Tuning a nanobody against ThiS

The target, thiamine biosynthesis protein ThiS from the PVC group: MKIQLNGEEREIENDLTIDSLLKQFHLQVKGVAIELNHQVILPHEWQFVSIREGDAIEIVQFVGGGI

The starting binder, a 118-residue nanobody: QVQLQESGGGLVQPGGSLRLSCIASGRTSSILAAGWFRQVPGKERTFVSGINYRNDQTYYVNSVKGRFTISRDRAKNTVYLQMNSLKPEDTAVYYCAASTPDSDELYWGQGTQVTVSS

Predicted starting complex, target first:
């Protein structure tokens, strides 16, 4: 299935969650925010949010907080 | 700490229905999201459906959308999975899971067997 990941089209397998997407692509999970279709998805929710065809996912790295 | 206990599994014919329940106990006010996973022997546990406690938004894998409905009862600390139009490929052990802000790991129930067969 096809999604938009940070504005770029990507082909992914079906039935991934946010959590499994991050793991499959070896993406950094610390210090990042996830938006799904312009809605913030909190880290504790990532394992319960399934990805659908045409979803727009934004991964934003935090810069700040002295960490 | 949260403890989860599933119930409602069983044997059902194709096209039949079952309703799974997951009762939470312990520090249940800390739960942020909950849902259902399933596992067939020899395979990894896979996501089925979830509910976000912040906004009651629900999520489903494509294979169950339109057939399964997740819901919850806040007063009973219970999450339900209504499973309609069951198919043999729905046969699995179904696990309830929940997340809290104090752990990176999910809390899990012990599982309930669902068998769809003639």
């Amino acid at each position: 299935m096809k999604i938009q990941l940070n504005g770029e089209e990507r082909e992914i397998e079906n039935d991934l969650t946010i959590d499994s997407l991050l793991k499959q692509f070896h993406l950094q999970v610390k210090g990042v925010a996830i938006e799904l279709n312009h809605q913030v998805i909190l880290p504790h929710e990532w394992q319960f949010v399934s990805i659908r065809e045409g979803d727009a996912i934004e991964i934003v790295q935090f810069v700040g907080g002295g960490i | 700490q949260v403890q989860l206990q599933e119930s409602g599994g069983g044997l059902v014919q194709p096209g039949g229905s079952l309703r799974l329940s997951c009762i939470a106990s312990g520090r249940t006010s800390s739960i942020l999201a909950a849902g259902w996973f399933r596992q067939v022997p020899g395979k990894e546990r896979t996501f089925v459906s979830g509910i976000n406690y912040r906004n009651d938004q629900t999520y489903y894998v494509n294979s169950v959308k339109g057939r399964f409905t997740i819901s919850r009862d806040r007063a009973k600390n219970t999450v339900y999975l209504q499973m309609n139009s069951l198919k043999p490929e729905d046969t699995a052990v179904y696990y309830c899971a929940a997340s809290t802000p104090d752990s990176d790991e999910l809390y899990w129930g012990q599982g309930t067997q669902v068998t769809v067969s003639s």

Residues are numbered sequentially along each chain, not by an antibody scheme. The site centers on the target's H44 and E45, which lie in a helix, and the following loop, Q47 to S50. The binder meets it with all three CDR loops and part of its framework.

All structures and binding outcomes here are computed, not measured, and may be mistaken. Each step mutates the working design, meaning the best one so far, and is compared with it.

1. How does N52G+R54S+P101F+L106M rank against the working design? Result: far below it in predicted binding, with no reliable pose. In CDR2, the binder's N52 hydrogen-bonds to the target's E45, while R54 forms a salt bridge with E45 and a hydrogen bond to the V40 backbone. Glycine and serine lack that reach, a plausible cause, but the two CDR3 mutations may share the blame.

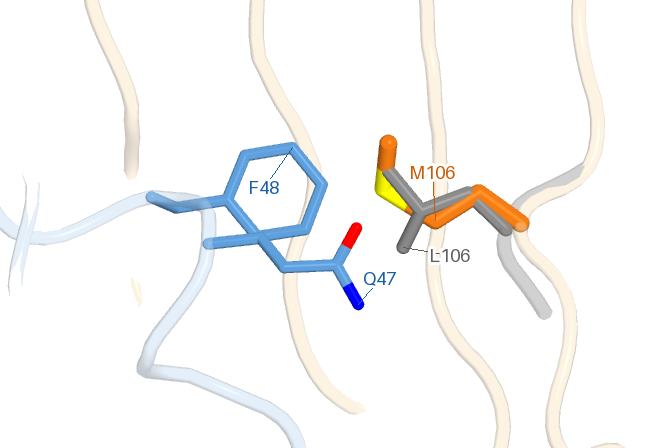
L106M beside the target's Q47 and F48, with the old side chain gray, the new one orange and target residues blue. These views use one predicted model apiece and draw its polar contacts as dashes; some don't hold up in repeat predictions, and the text doesn't count them.

2. Does N52T raise, lower or preserve binding? Result: it raises predicted binding greatly and becomes the working design. This CDR2 position gives up its hydrogen bond to the target's E45 but still rests against it, and the binder's R54 now packs on E45 too. A compact, branched side chain may help the arginine settle around its salt-bridge partner.

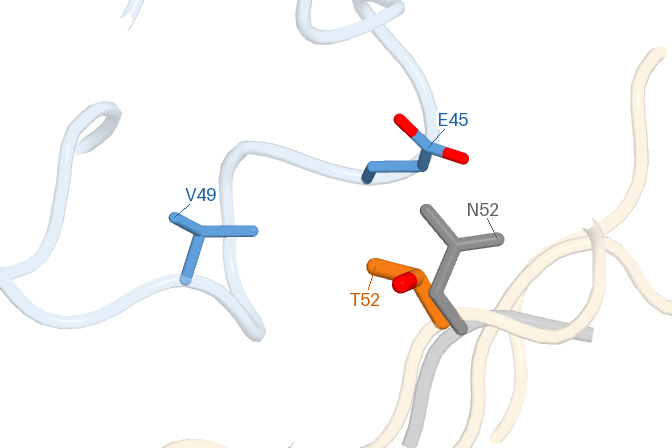
N52T with the target's E45 and V49.

3. Is L32H+A33M+T58D+Y59M a better binder? Result: no, it is predicted to be much poorer. In the working design, CDR1's L32 lies against the target's H44 and A33 against E45 and F48, while CDR2's Y59 covers V49. The variant has no dependable pose. Methionine might crowd the space alanine fills, but that cannot be separated from the other mutations.

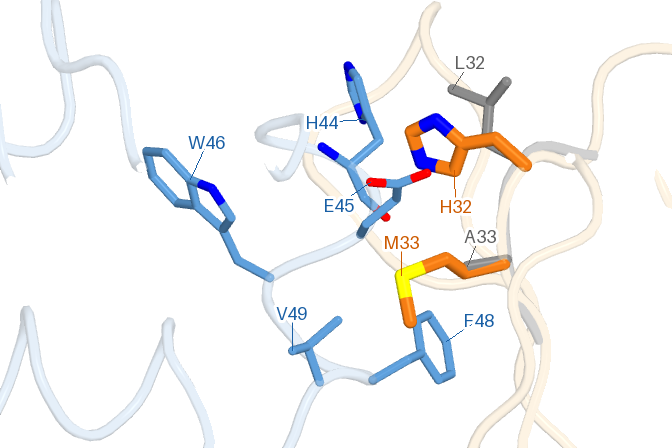
A33M and L32H, laid onto the earlier pose, near the target's H44, E45 and F48.

4. How does A34L+R54K+Y59R+S103Q change engagement with the target? Result: predicted engagement weakens sharply, and the pose becomes uncertain. Lysine keeps the binder's charge at 54 but offers fewer hydrogen-bond donors than arginine. Y59R puts a charge where a ring meets the target's hydrophobic V49. Either could hurt, as could the larger side chains at 34 and 103.

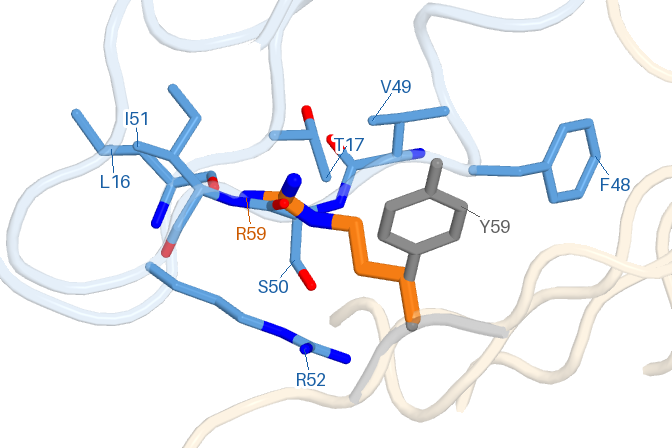
Y59R, laid onto the earlier pose, near the target's V49, S50 and R52.

5. Is T52V+Y59E+D104Y+L106I better, worse or a tie? Result: far worse in the prediction, with no trustworthy pose. Glutamate at binder position 59 seems a poor partner for the target's V49, and isoleucine reshapes the CDR3 side chain that lies on the target's Q47 and F48. No single mutation is isolated.

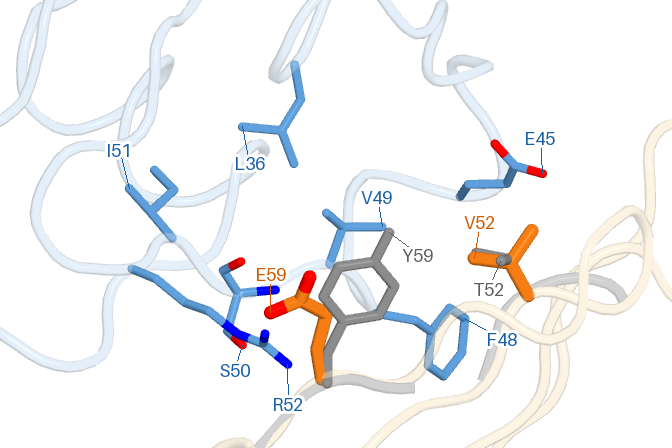
Y59E and T52V, laid onto the earlier pose, near the target's E45, F48 and V49.

6. Where does D104N rank against the working design? Result: about level in predicted binding, so D104 stays. This CDR3 aspartate only grazes the target's H44 and Q47, and asparagine only grazes H44. The negative charge appears to matter little at this edge of the interface.

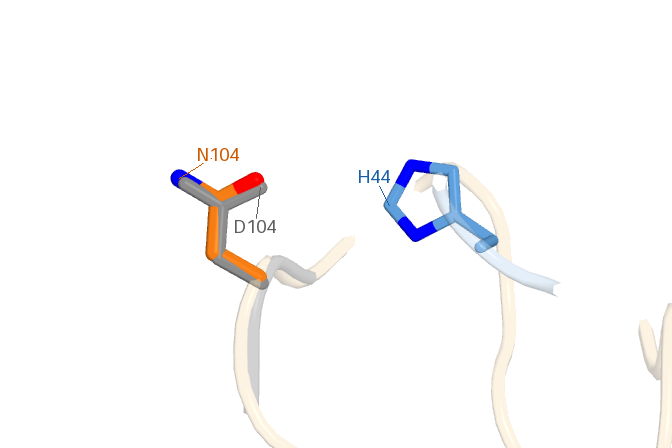
D104N beside the target's H44.

7. Consider A34S+T52V+P101E+S103T: does binding rise, fall or hold? Result: predicted binding rises, and all four mutations join the working design. In CDR3, residue 103 goes from brushing the target's H44 to making a backbone hydrogen bond with it. The binder's V52 packs on E45 as threonine did, suggesting that the hydroxyl is dispensable, while S34 and E101 remain marginal contacts. The new bond may help, but the gain belongs to the set.

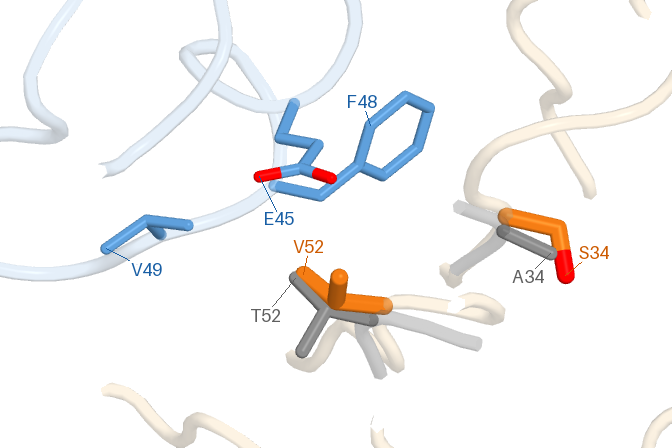
T52V and A34S with the target's E45, F48 and V49.

8. Does S34G make a better binder? Result: no, the two are predicted to be on par, and S34 is kept. Serine and glycine at this CDR1 position both make only slight contact with the target's F48, so the serine hydroxyl seems to add little.

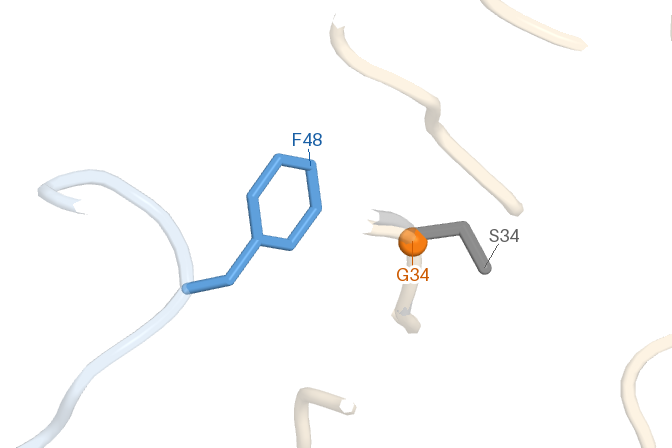
S34G beside the target's F48.

9. What does S34F do to engagement? Result: it weakens predicted engagement. Despite its size, the new ring still hardly reaches the target's F48, although the binder's S99 gains contact there. The contacts do not explain the loss; perhaps the bulk disturbs the binder's own packing.

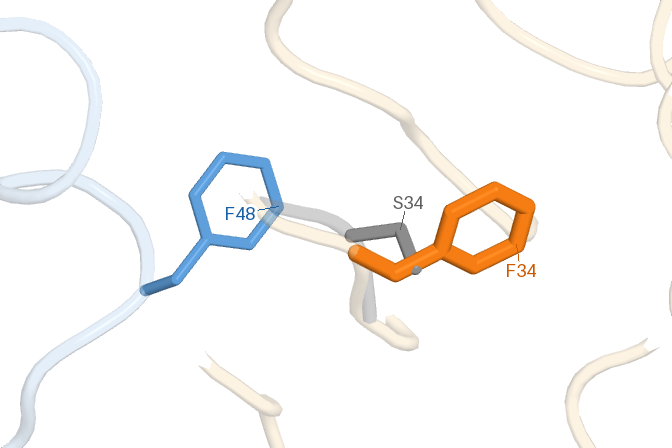
S34F beside the target's F48.

10. Which tag fits Y59L: better, worse or tie? Result: worse, by a wide predicted margin. Tyrosine in this CDR2 position sits against the target's V49, and with leucine no convincing pose emerges. This mutation comes alone and keeps the side chain hydrophobic, so hydrophobicity by itself appears insufficient.

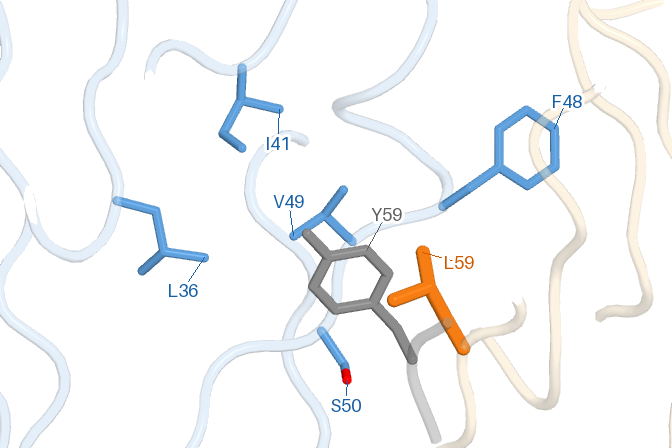
Y59L near the target's I41, F48 and V49.

11. How should G35S be ranked against the working design? Result: far below it in modelled binding, without a reliable pose. The binder's G35, in CDR1, only skims the target's F48. Having no side chain may be its contribution, leaving room for that ring, though serine could also upset the local backbone.

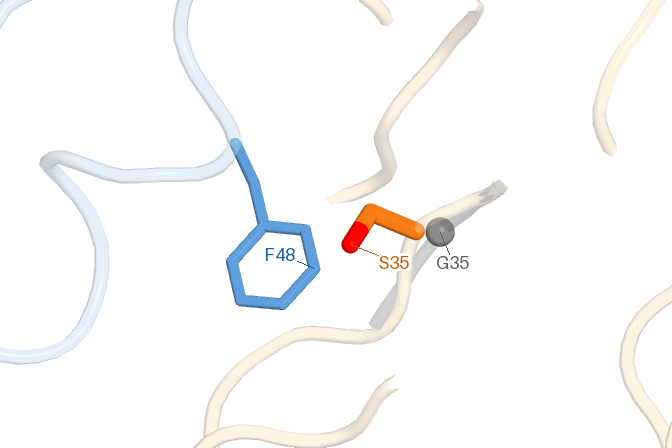
G35S, laid onto the earlier pose, beside the target's F48.

12. Does G50R raise, lower or preserve binding? Result: it lowers predicted binding steeply. The binder's G50, in CDR2, is another glycine in faint contact with the target's F48, and the variant has no settled pose. A long, charged side chain probably cannot fit beside the aromatic ring.

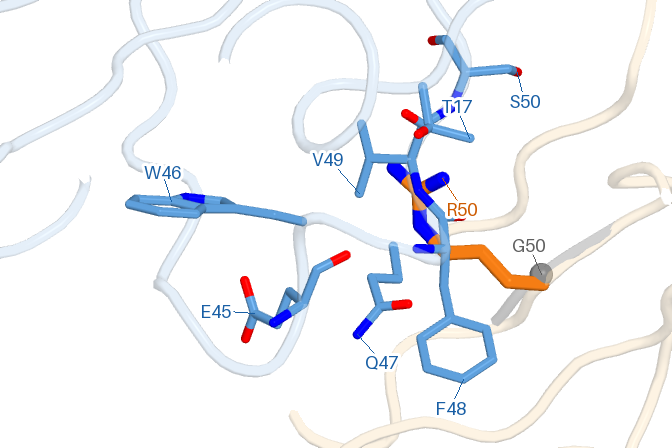
G50R, laid onto the earlier pose, near the target's E45, F48 and V49.

13. Is A33S+Y59A+E101Y+T103N the better binder? Result: no, it is expected to be far poorer, and its pose is uncertain. The binder loses the ring that covers the target's V49, turns polar at a contact with F48, and alters the residue whose backbone bonds to H44. Losing Y59 could be enough, given step 10, but the effects are mixed together.

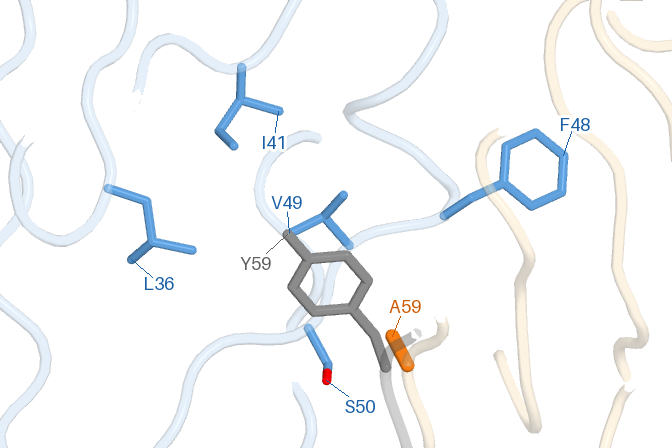
Y59A near the target's I41, F48 and V49.

14. How does V52F change engagement? Result: predicted engagement weakens. Valine packs only on the target's E45, whereas phenylalanine also reaches I41, F48 and V49. The framework contacts shift as well: the binder's F47 gains the target's V49 and Y60 gains a backbone hydrogen bond to the target's R52, but N62 loses its bond to D15. The ring may nudge the binder into a less favorable seat.

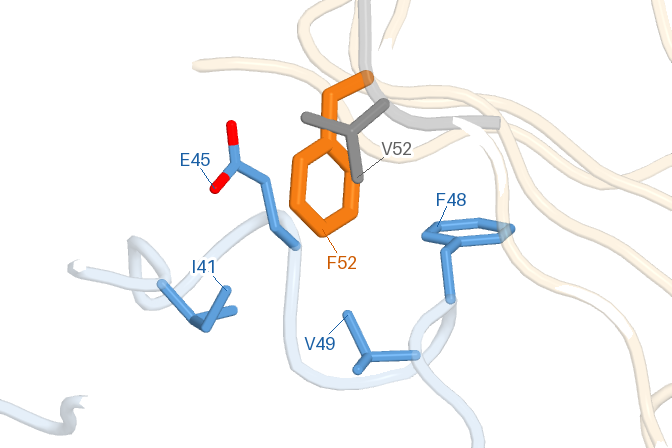
V52F with the target's I41, E45, F48 and V49.

15. Better, worse or tie for Y59Q? Result: far worse in predicted binding. Glutamine keeps the contact with the target's V49, adds F48, and hydrogen-bonds to both the backbone and side chain of S50. The binder's S99 also gains F48. These contacts do not explain the drop. With leucine also faring badly, the likeliest reading is that tyrosine's broad, rigid ring matters.

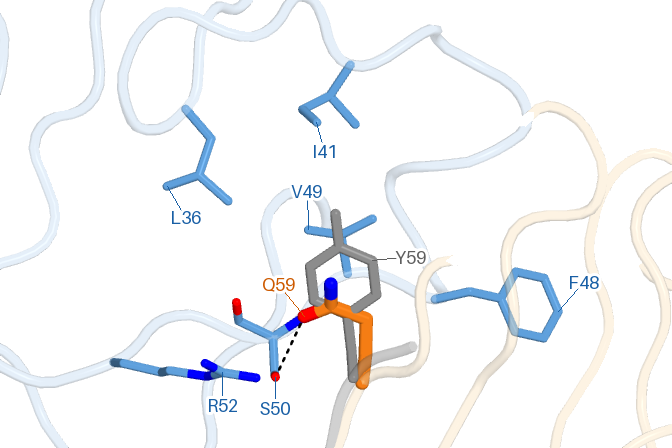
Y59Q with the target's F48, V49 and S50.

16. Where does A33I+A97Q+A98W+T103Q rank? Result: far below the working design in predicted binding, with no dependable pose. The binder's A33 in CDR1 and A97 in CDR3 pack against the target's F48, and A98 just brushes it. Enlarging all three probably crowds the ring, though T103Q also changes a residue that bonds to H44.

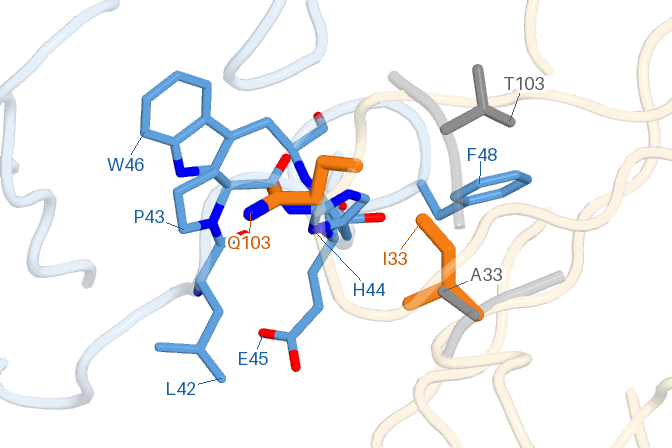
A33I and T103Q, laid onto the earlier pose, near the target's H44, E45 and F48.

The best design overall comes from step 7 and differs from the start by A34S+N52V+P101E+S103T. Its modelled interface is confident, and it is predicted to bind far better than the starting nanobody.

The final sequence: QVQLQESGGGLVQPGGSLRLSCIASGRTSSILASGWFRQVPGKERTFVSGIVYRNDQTYYVNSVKGRFTISRDRAKNTVYLQMNSLKPEDTAVYYCAASTEDTDELYWGQGTQVTVSS

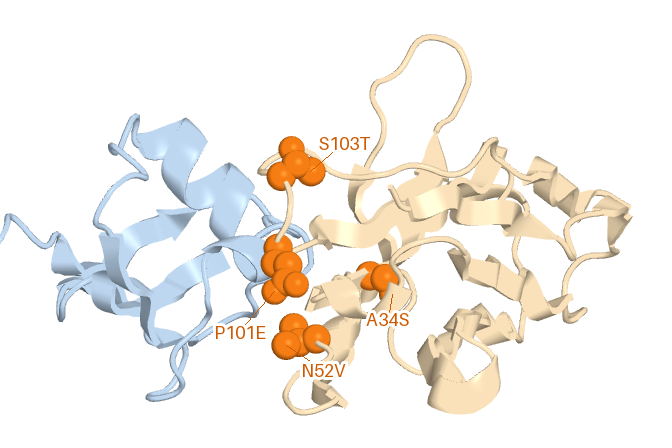
The whole final complex, with the target pale blue, the binder pale orange and the side chains that differ from the start as orange spheres.

So what does this target want? The predictions favor a roomy, nonpolar seat for its F48. The binder's F37, F47 and L106 supply the larger hydrophobic surfaces, alongside small alanines at 33 and 97. Binder positions 35 and 50 are best left as glycine, and 34 does well with glycine or serine.

At the target's E45, the favored arrangement is a compact, branched residue at binder position 52, threonine or valine, next to the salt bridge from R54. The target's V49 calls for tyrosine at binder position 59, since every variant replacing it is predicted to bind far worse. The target's H44 is held by the binder's L32 and by hydrogen bonds from S99, T100 and T103, each involving a backbone group. In the framework, Y60 and N62 add backbone bonds to the target's S50 and D15.

The predictions argue against crowding the target's F48, placing phenylalanine at binder position 34 or 52, or trading Y59 for extra hydrogen bonds. On this surface, they favor a close fit over a longer list of contacts.